Substitutions in a minibinder against a Thiocystis violacea response regulatory domain

Our starting design is a 90-residue minibinder that rests two helices against its target, the response regulatory domain of the uncharacterized 76.5 kDa protein in the phbC 3' region of Thiocystis violacea. Nobody has measured binding here: every structure and outcome is computed.

Target: RVLYLGSDQGLMRDLTALVEPKSVQLVQLGSASALAQELRRLAPEVVILDAAAVSVEGGLAAFLGTLYGGEAFHPRAICIARAGSGEDRMEQRLAALRAGAASYLVPPISVKRLASRVLRMC

Starting binder: SSENMIEFLQFAAEEMKEDFNAKSVTVTPSDGGKTAEIEIELDEDGDKKSVKLYLKGAKNIPAVFEVKGLEELSDSQAEKLTDIKKELEQ

Here is the predicted structure of the unmutated complex.
Amino acid sequence: RVLYLGSDQGLMRDLTALVEPKSVQLVQLGSASALAQELRRLAPEVVILDAAAVSVEGGLAAFLGTLYGGEAFHPRAICIARAGSGEDRMEQRLAALRAGAASYLVPPISVKRLASRVLRMC
Amino acid sequence: SSENMIEFLQFAAEEMKEDFNAKSVTVTPSDGGKTAEIEIELDEDGDKKSVKLYLKGAKNIPAVFEVKGLEELSDSQAEKLTDIKKELEQ
Repeated sequence: RVLYLGSDQGLMRDLTALVEPKSVQLVQLGSASALAQELRRLAPEVVILDAAAVSVEGGLAAFLGTLYGGEAFHPRAICIARAGSGEDRMEQRLAALRAGAASYLVPPISVKRLASRVLRMC
Repeated sequence: SSENMIEFLQFAAEEMKEDFNAKSVTVTPSDGGKTAEIEIELDEDGDKKSVKLYLKGAKNIPAVFEVKGLEELSDSQAEKLTDIKKELEQ
């Protein structure tokens, strides 16, 4: 099972088409506030975290710290950076990786590449 | 900074190890961290194949400037390496 925290419906549809034939169920969650409950309920192996859906101070790194700090069960996290430019990408990438992310992807996202990462982590 | 680039490459090496199902992936910094070598050791069951990537940093962005051992890769592995190079250079 894989949980997608984000609101990109095209990505959700295209990724589902690539992973469900391989017996991987993709479940979408639109809000970070329900994530802890859904992690317990679904026990996913992988969580895909869209930075746009994580509106906390400190961004993905702070969110990952909270996610992993309180749980005995630690799904592998694939992070998706915010769309756009002009950010210190290396610093943000390192912060997420240091906080425990297994992968950090920058838009535009290759859905084929993301599916490959998901399938390999399951 | 050069230190940040090397640290990032070490995380990327762990991901490459999974991507290639490699025996090991090793990052060797050089020129004070301004350049680096990534060696992907593909050896399973005694077949000693390796691929080496040579990288340098510009404005905190790694850039692959040379690849050795590319002939050791299958077409699928070579496509995978192309995608990884794009990821590193983001």

On the binder's first helix, Phe8 and Phe11 cover a hydrophobic patch around the target's Met90, Leu94 and Leu97. The binder's Glu7, Glu15, Glu18 and Asp19, with Glu87 on its second helix, form salt bridges to target arginines. Each round modifies the best design so far, called the template.

Round 1. What does p.Phe8Trp + p.Lys80Glu do to binding?

Result: It strengthens predicted binding, and both substitutions enter the template. Trp8 still lies against the target's Met90, Arg93 and Leu97, though it leaves Leu94. On the second helix, Lys80 had no steady partner, whereas Glu80 pairs with target Arg113. The broader ring, the complementary charge or both may help.

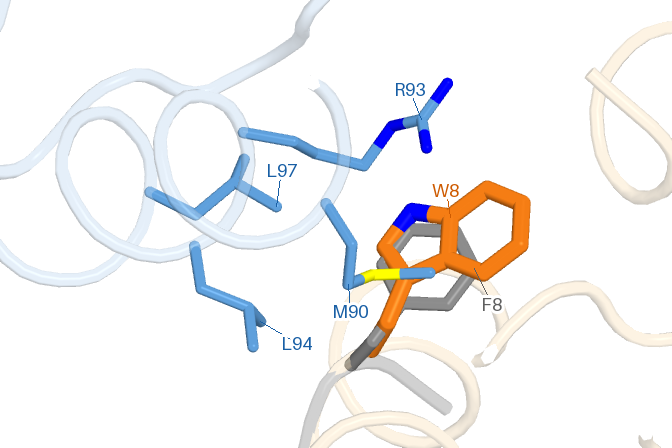
The p.Phe8Trp site, with the old side chain gray, the new one orange, and target Met90, Arg93, Leu94 and Leu97 blue. Dashes in these pictures mark polar contacts in a single prediction; only those that persist from model to model count as bonds in the text.

Round 2. Can you tell me whether p.Asp19Lys + p.Glu80Trp improves affinity?

Result: No, predicted affinity drops sharply. In the template, Asp19 bridges to target Arg113, Arg117 and Arg120, and Glu80 to Arg113. The variant cannot be placed reliably, plausibly because it removes two acids and brings a positive charge to a positive cluster.

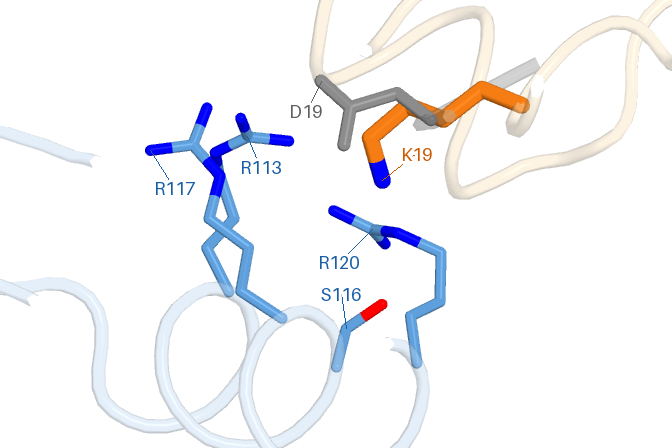
Here p.Asp19Lys is laid onto the template's pose, beside target Arg113, Ser116, Arg117 and Arg120.

Round 3. If the template acquires p.Ile84Thr, which way would binding move?

Result: Upward, by prediction, and Thr84 is carried forward. Both old and new side chains only graze target Arg113 from the second helix, while the binder's Glu18 gains packing and a salt bridge with target Arg120. A smaller, polar residue may suit these charged surroundings.

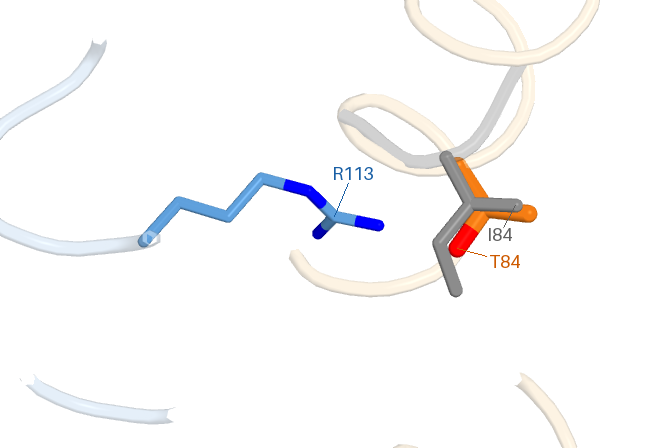
The p.Ile84Thr site beside target Arg113.

Round 4. What does p.Glu14Lys + p.Glu15Gln do to binding?

Result: It strengthens modelled binding, and the template takes both. Position 14, on the first helix, has no steady target contact either way. Gln15 still leans on target Arg117, but gives up the glutamate's hydrogen bond to Ser103 and bridges to Arg117 and Arg120. The binder's Glu18 also loses Arg120. These contacts do not explain the gain.

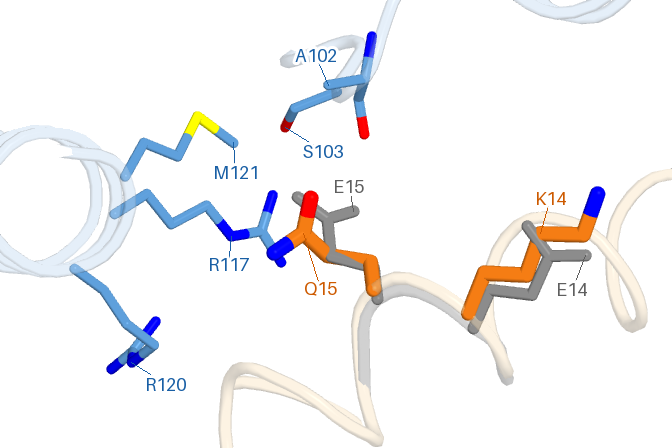
The p.Glu14Lys + p.Glu15Gln sites, with target Ser103, Arg117 and Arg120.

Round 5. Would you say that p.Glu7Gln + p.Phe11Val improves affinity?

Result: No, computed affinity falls steeply. Gln7 trades a salt bridge to target Arg98 for a hydrogen bond. Phe11 spans the target's Leu94, Leu97 and Arg98, but valine reaches only Leu97. Lost charge pairing and thinner packing could both contribute.

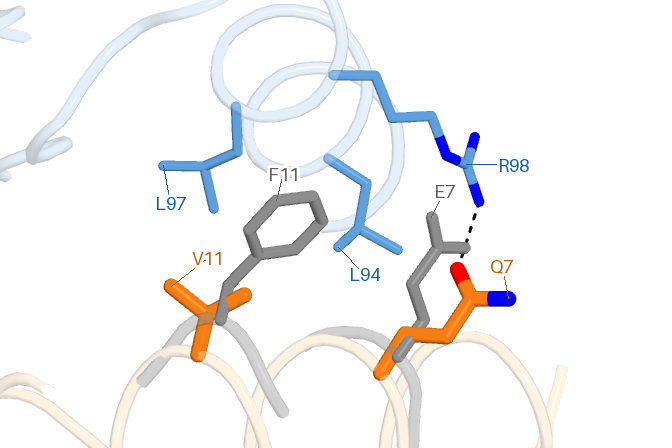
The p.Glu7Gln + p.Phe11Val sites, with target Leu94, Leu97 and Arg98.

Round 6. Suppose the template acquires p.Gln15Glu + p.Glu80Lys: where would binding go?

Result: Downward, in the prediction. Glu15 recovers its links to target Ser103, Arg117 and Arg120, but Lys80 merely brushes Arg113, the target residue with which Glu80 pairs. Either reversion could be responsible.

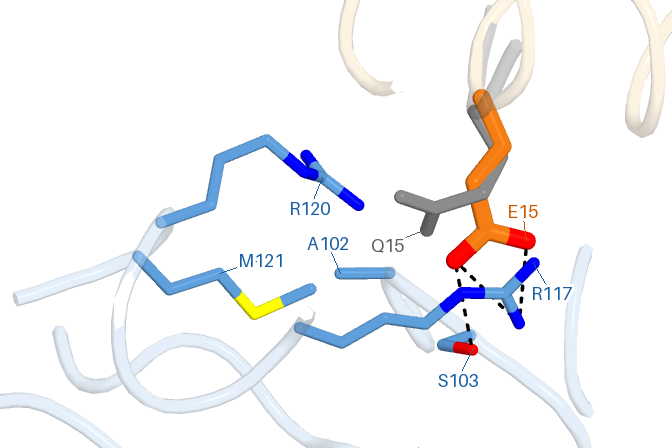
The p.Gln15Glu site facing target Ser103, Arg117 and Arg120.

Round 7. What does p.Asn4Glu + p.Gln15Glu do to binding?

Result: It weakens predicted binding. Position 4, early in the first helix, rests on target Leu94 as either residue, and Glu15 regains the same polar contacts. More salt bridges evidently need not mean a better design.

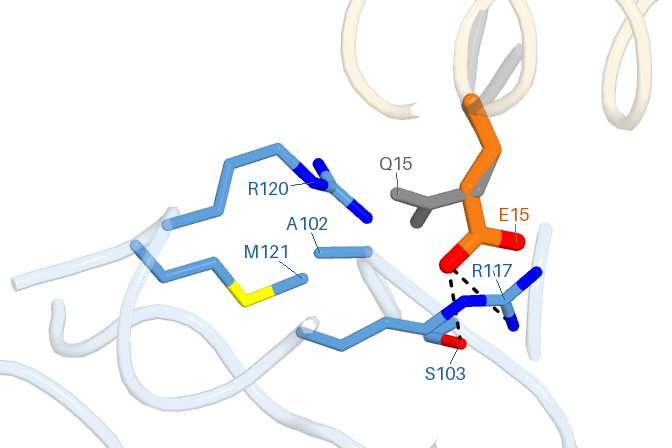
The p.Gln15Glu site among target Ala102, Ser103, Arg117, Arg120 and Met121.

Round 8. Can you tell me whether p.Asp19Gly improves affinity?

Result: No, modelled affinity drops. The bridges to target Arg113, Arg117 and Arg120 vanish, leaving a faint touch on Arg120, and the binder's Gln15 and Glu80 lose their partners too. This lone substitution suggests that Asp19 organizes the charged region, though glycine may also loosen the helix.

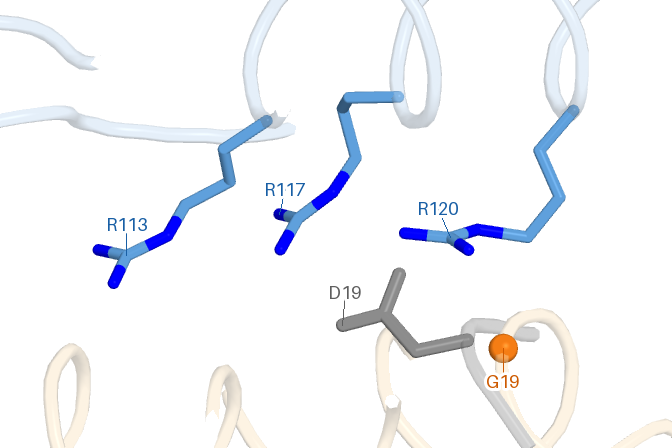
The p.Asp19Gly site facing target Arg113, Arg117 and Arg120.

Round 9. If the template acquires p.Glu7Pro, which way would binding move?

Result: Far downward, by prediction. Glu7 lies against target Leu94 and pairs with Arg98; with proline, no dependable arrangement emerges. Proline lacks both the charge and a backbone amide hydrogen, so it probably disturbs the first helix as well.

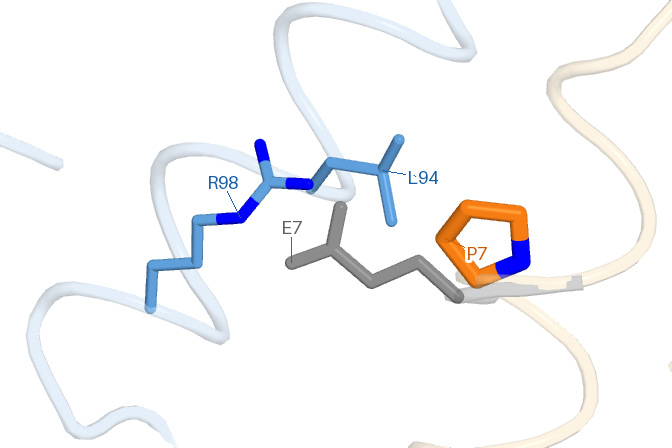
The p.Glu7Pro site beside target Leu94 and Arg98.

Round 10. What does p.Asp19Ala + p.Glu80Leu do to binding?

Result: It greatly weakens computed binding, and the binder's placement becomes uncertain. Two acids that pair with the target's arginine cluster turn nonpolar. No positive residue is introduced, unlike in round 2, so losing these acids seems damaging enough.

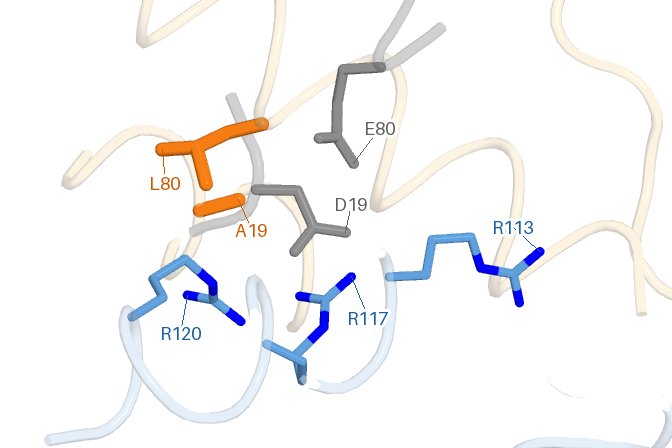
The p.Asp19Ala + p.Glu80Leu sites, with target Arg113, Arg117 and Arg120.

Round 11. Would you say that p.Glu7Lys + p.Glu79Gln improves affinity?

Result: No, predicted affinity drops. Lys7 stays against target Leu94 but cannot bridge to Arg98, while position 79 on the second helix loses a glancing contact with target Lys112. The charge reversal is the likelier cause, though it is not tested alone.

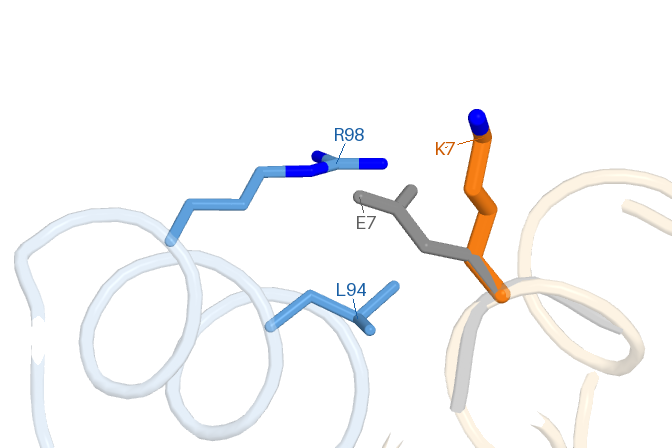
The p.Glu7Lys site beside target Leu94 and Arg98.

Round 12. Suppose the template acquires p.Phe11Val + p.Glu80Gly: where would binding go?

Result: Steeply downward in the prediction, with no trustworthy placement. The ring covering target Leu94, Leu97 and Arg98 goes, as does an acid paired with Arg113, so both binder helices presumably lose grip together.

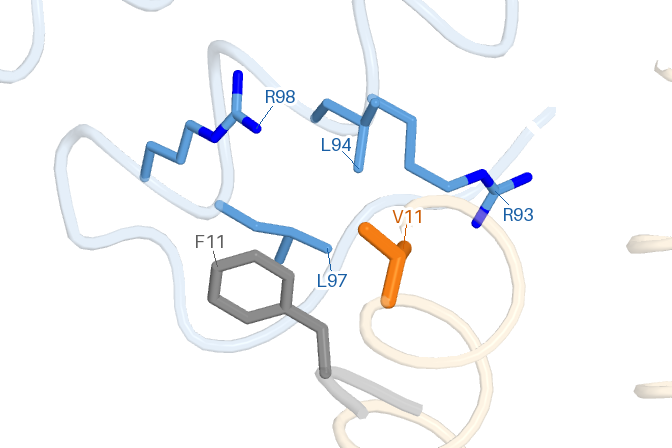
The p.Phe11Val site, with target Arg93, Leu94, Leu97 and Arg98.

Round 13. What does p.Phe11Ala + p.Glu18Asp do to binding?

Result: It weakens modelled binding severely. Of the ring's packing, alanine retains only a trace at target Leu97. The shorter Asp18 loses the bridge to target Arg76 and just skims Arg120. Both side chains appear to lack reach.

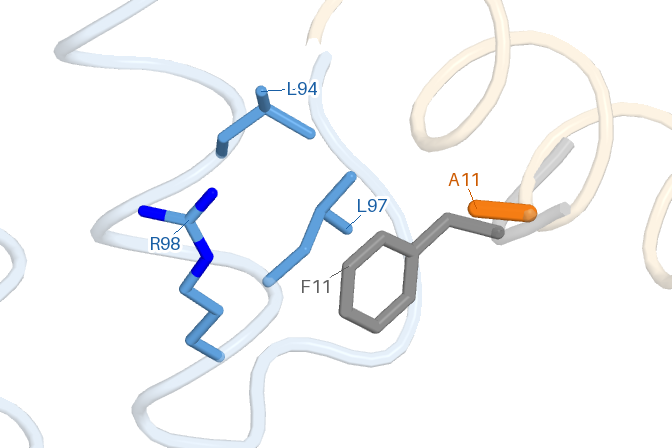
The p.Phe11Ala site facing target Leu94, Leu97 and Arg98.

Round 14. Can you tell me whether p.Gln15Glu + p.Asn60Tyr improves affinity?

Result: No, computed affinity drops. In a binder loop, Asn60 hardly meets target Met90, whereas Tyr60 settles against the target's own Glu87. Glu15 again restores its polar contacts. Every return to Glu15 has fared worse, which points toward glutamine, but each came with another substitution.

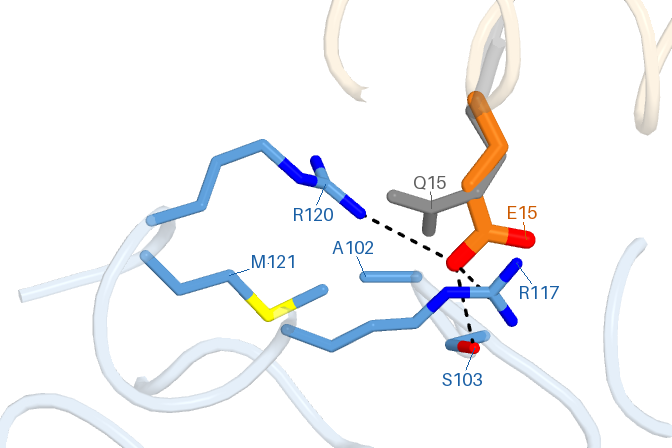
The p.Gln15Glu site near target Ser103, Arg117 and Arg120.

Round 15. If the template acquires p.Glu18Asp + p.Glu79Asp, which way would binding move?

Result: Far downward, by prediction. Asp18 exchanges the bridge to target Arg76 for a backbone hydrogen bond with Arg120, and Asp79 loses the light touch on target Lys112. The charges are unchanged, so shorter reach or aspartate's poorer fit in helices may be the cost.

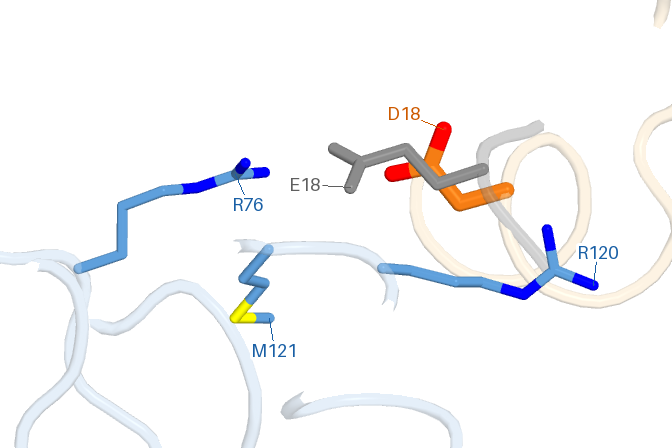
The p.Glu18Asp site, with target Arg76, Arg120 and Met121.

Round 16. What does p.Phe11Leu do to binding?

Result: It greatly weakens predicted binding. Leucine keeps target Leu97 but misses Leu94 and Arg98. This round isolates position 11: being hydrophobic is not sufficient, and the patch seems to need the breadth of the ring.

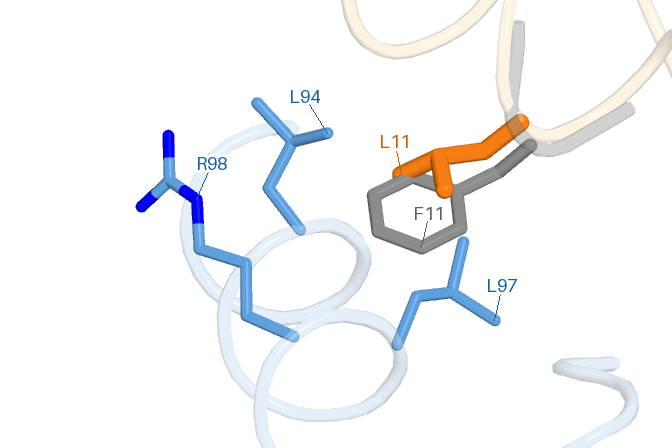
The p.Phe11Leu site facing target Leu94, Leu97 and Arg98.

Round 17. Would you say that p.Glu87Asp improves affinity?

Result: No, modelled affinity falls sharply. Yet Asp87 retains the bridges to target Arg113 and Arg117, and the binder's Glu80 adds one to Arg120. The contacts leave this loss unexplained.

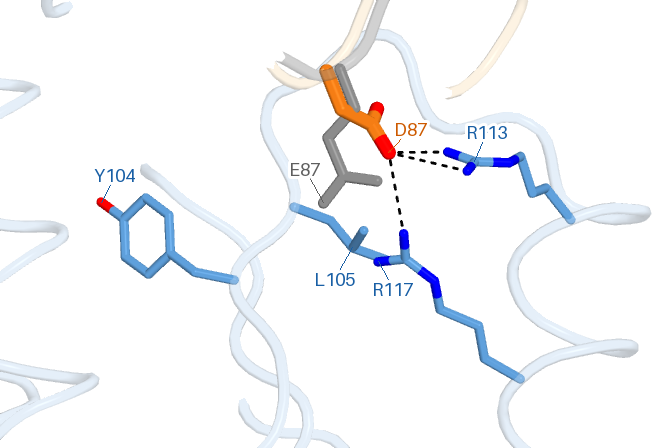
The p.Glu87Asp site, with target Tyr104, Leu105, Arg113 and Arg117.

Round 18. Suppose the template acquires p.Phe11Asn + p.Glu87Tyr: where would binding go?

Result: A long way down, in the prediction. Asn11 contacts only target Leu97. Tyr87 lies against target Leu105 and Arg117 in place of the glutamate's salt bridges, and the binder's Asp19 loses its bridge to Arg113. Both the hydrophobic and charged regions probably suffer.

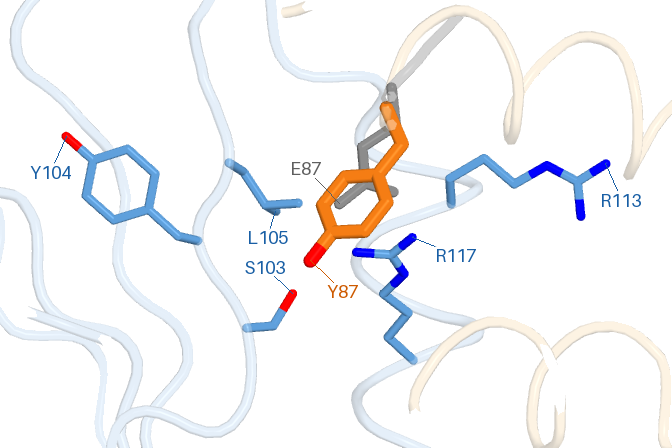
The p.Glu87Tyr site near target Leu105, Arg113 and Arg117.

Round 19. What does p.Asp19Ala + p.Asp83Glu do to binding?

Result: It weakens computed binding severely. Position 83 on the second helix keeps its packing and bridge with target Arg113, but Ala19 forfeits its arginine bridges. The binder's Glu80 switches from Arg113 to Arg117, and Phe11 slips off target Arg98. Given round 8, losing Asp19 is the likelier culprit.

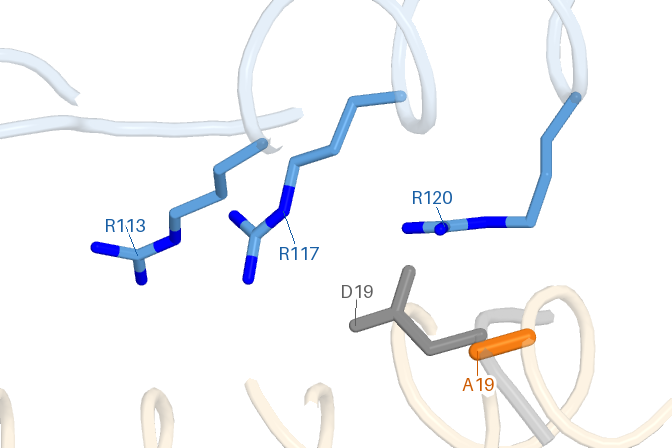
The p.Asp19Ala site facing target Arg113, Arg117 and Arg120.

The best design is therefore the template from round 4, predicted to be far better than the start. It carries p.Phe8Trp + p.Glu14Lys + p.Glu15Gln + p.Lys80Glu + p.Ile84Thr.

Final binder: SSENMIEWLQFAAKQMKEDFNAKSVTVTPSDGGKTAEIEIELDEDGDKKSVKLYLKGAKNIPAVFEVKGLEELSDSQAEELTDTKKELEQ

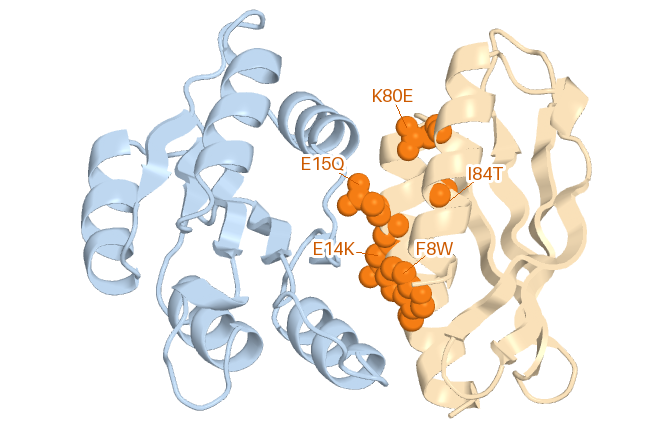
The whole final complex, with the target pale blue, the binder pale orange and the side chains that differ from the start as orange spheres.

So what does this target want? Over its Met90, Leu94 and Leu97 patch, the predictions favor aromatic binder residues: Phe11 most clearly, alongside Trp8. Facing its arginines, they favor well-placed binder acids: Glu7 for Arg98, Glu18 for Arg76, and Asp19, Glu80 and Glu87 for the cluster around Arg113, joined there by Asp83. They also favor a small polar Thr84 and a neutral Gln15 accompanied by Lys14, although that pair, like Trp8 with Glu80, earns its credit jointly.

The predictions argue against shrinking the binder's Phe11, removing the acid at 19, putting proline at 7 or shortening Glu87. Less directly, they discourage shortening Glu18 or setting lysines opposite the target's arginines.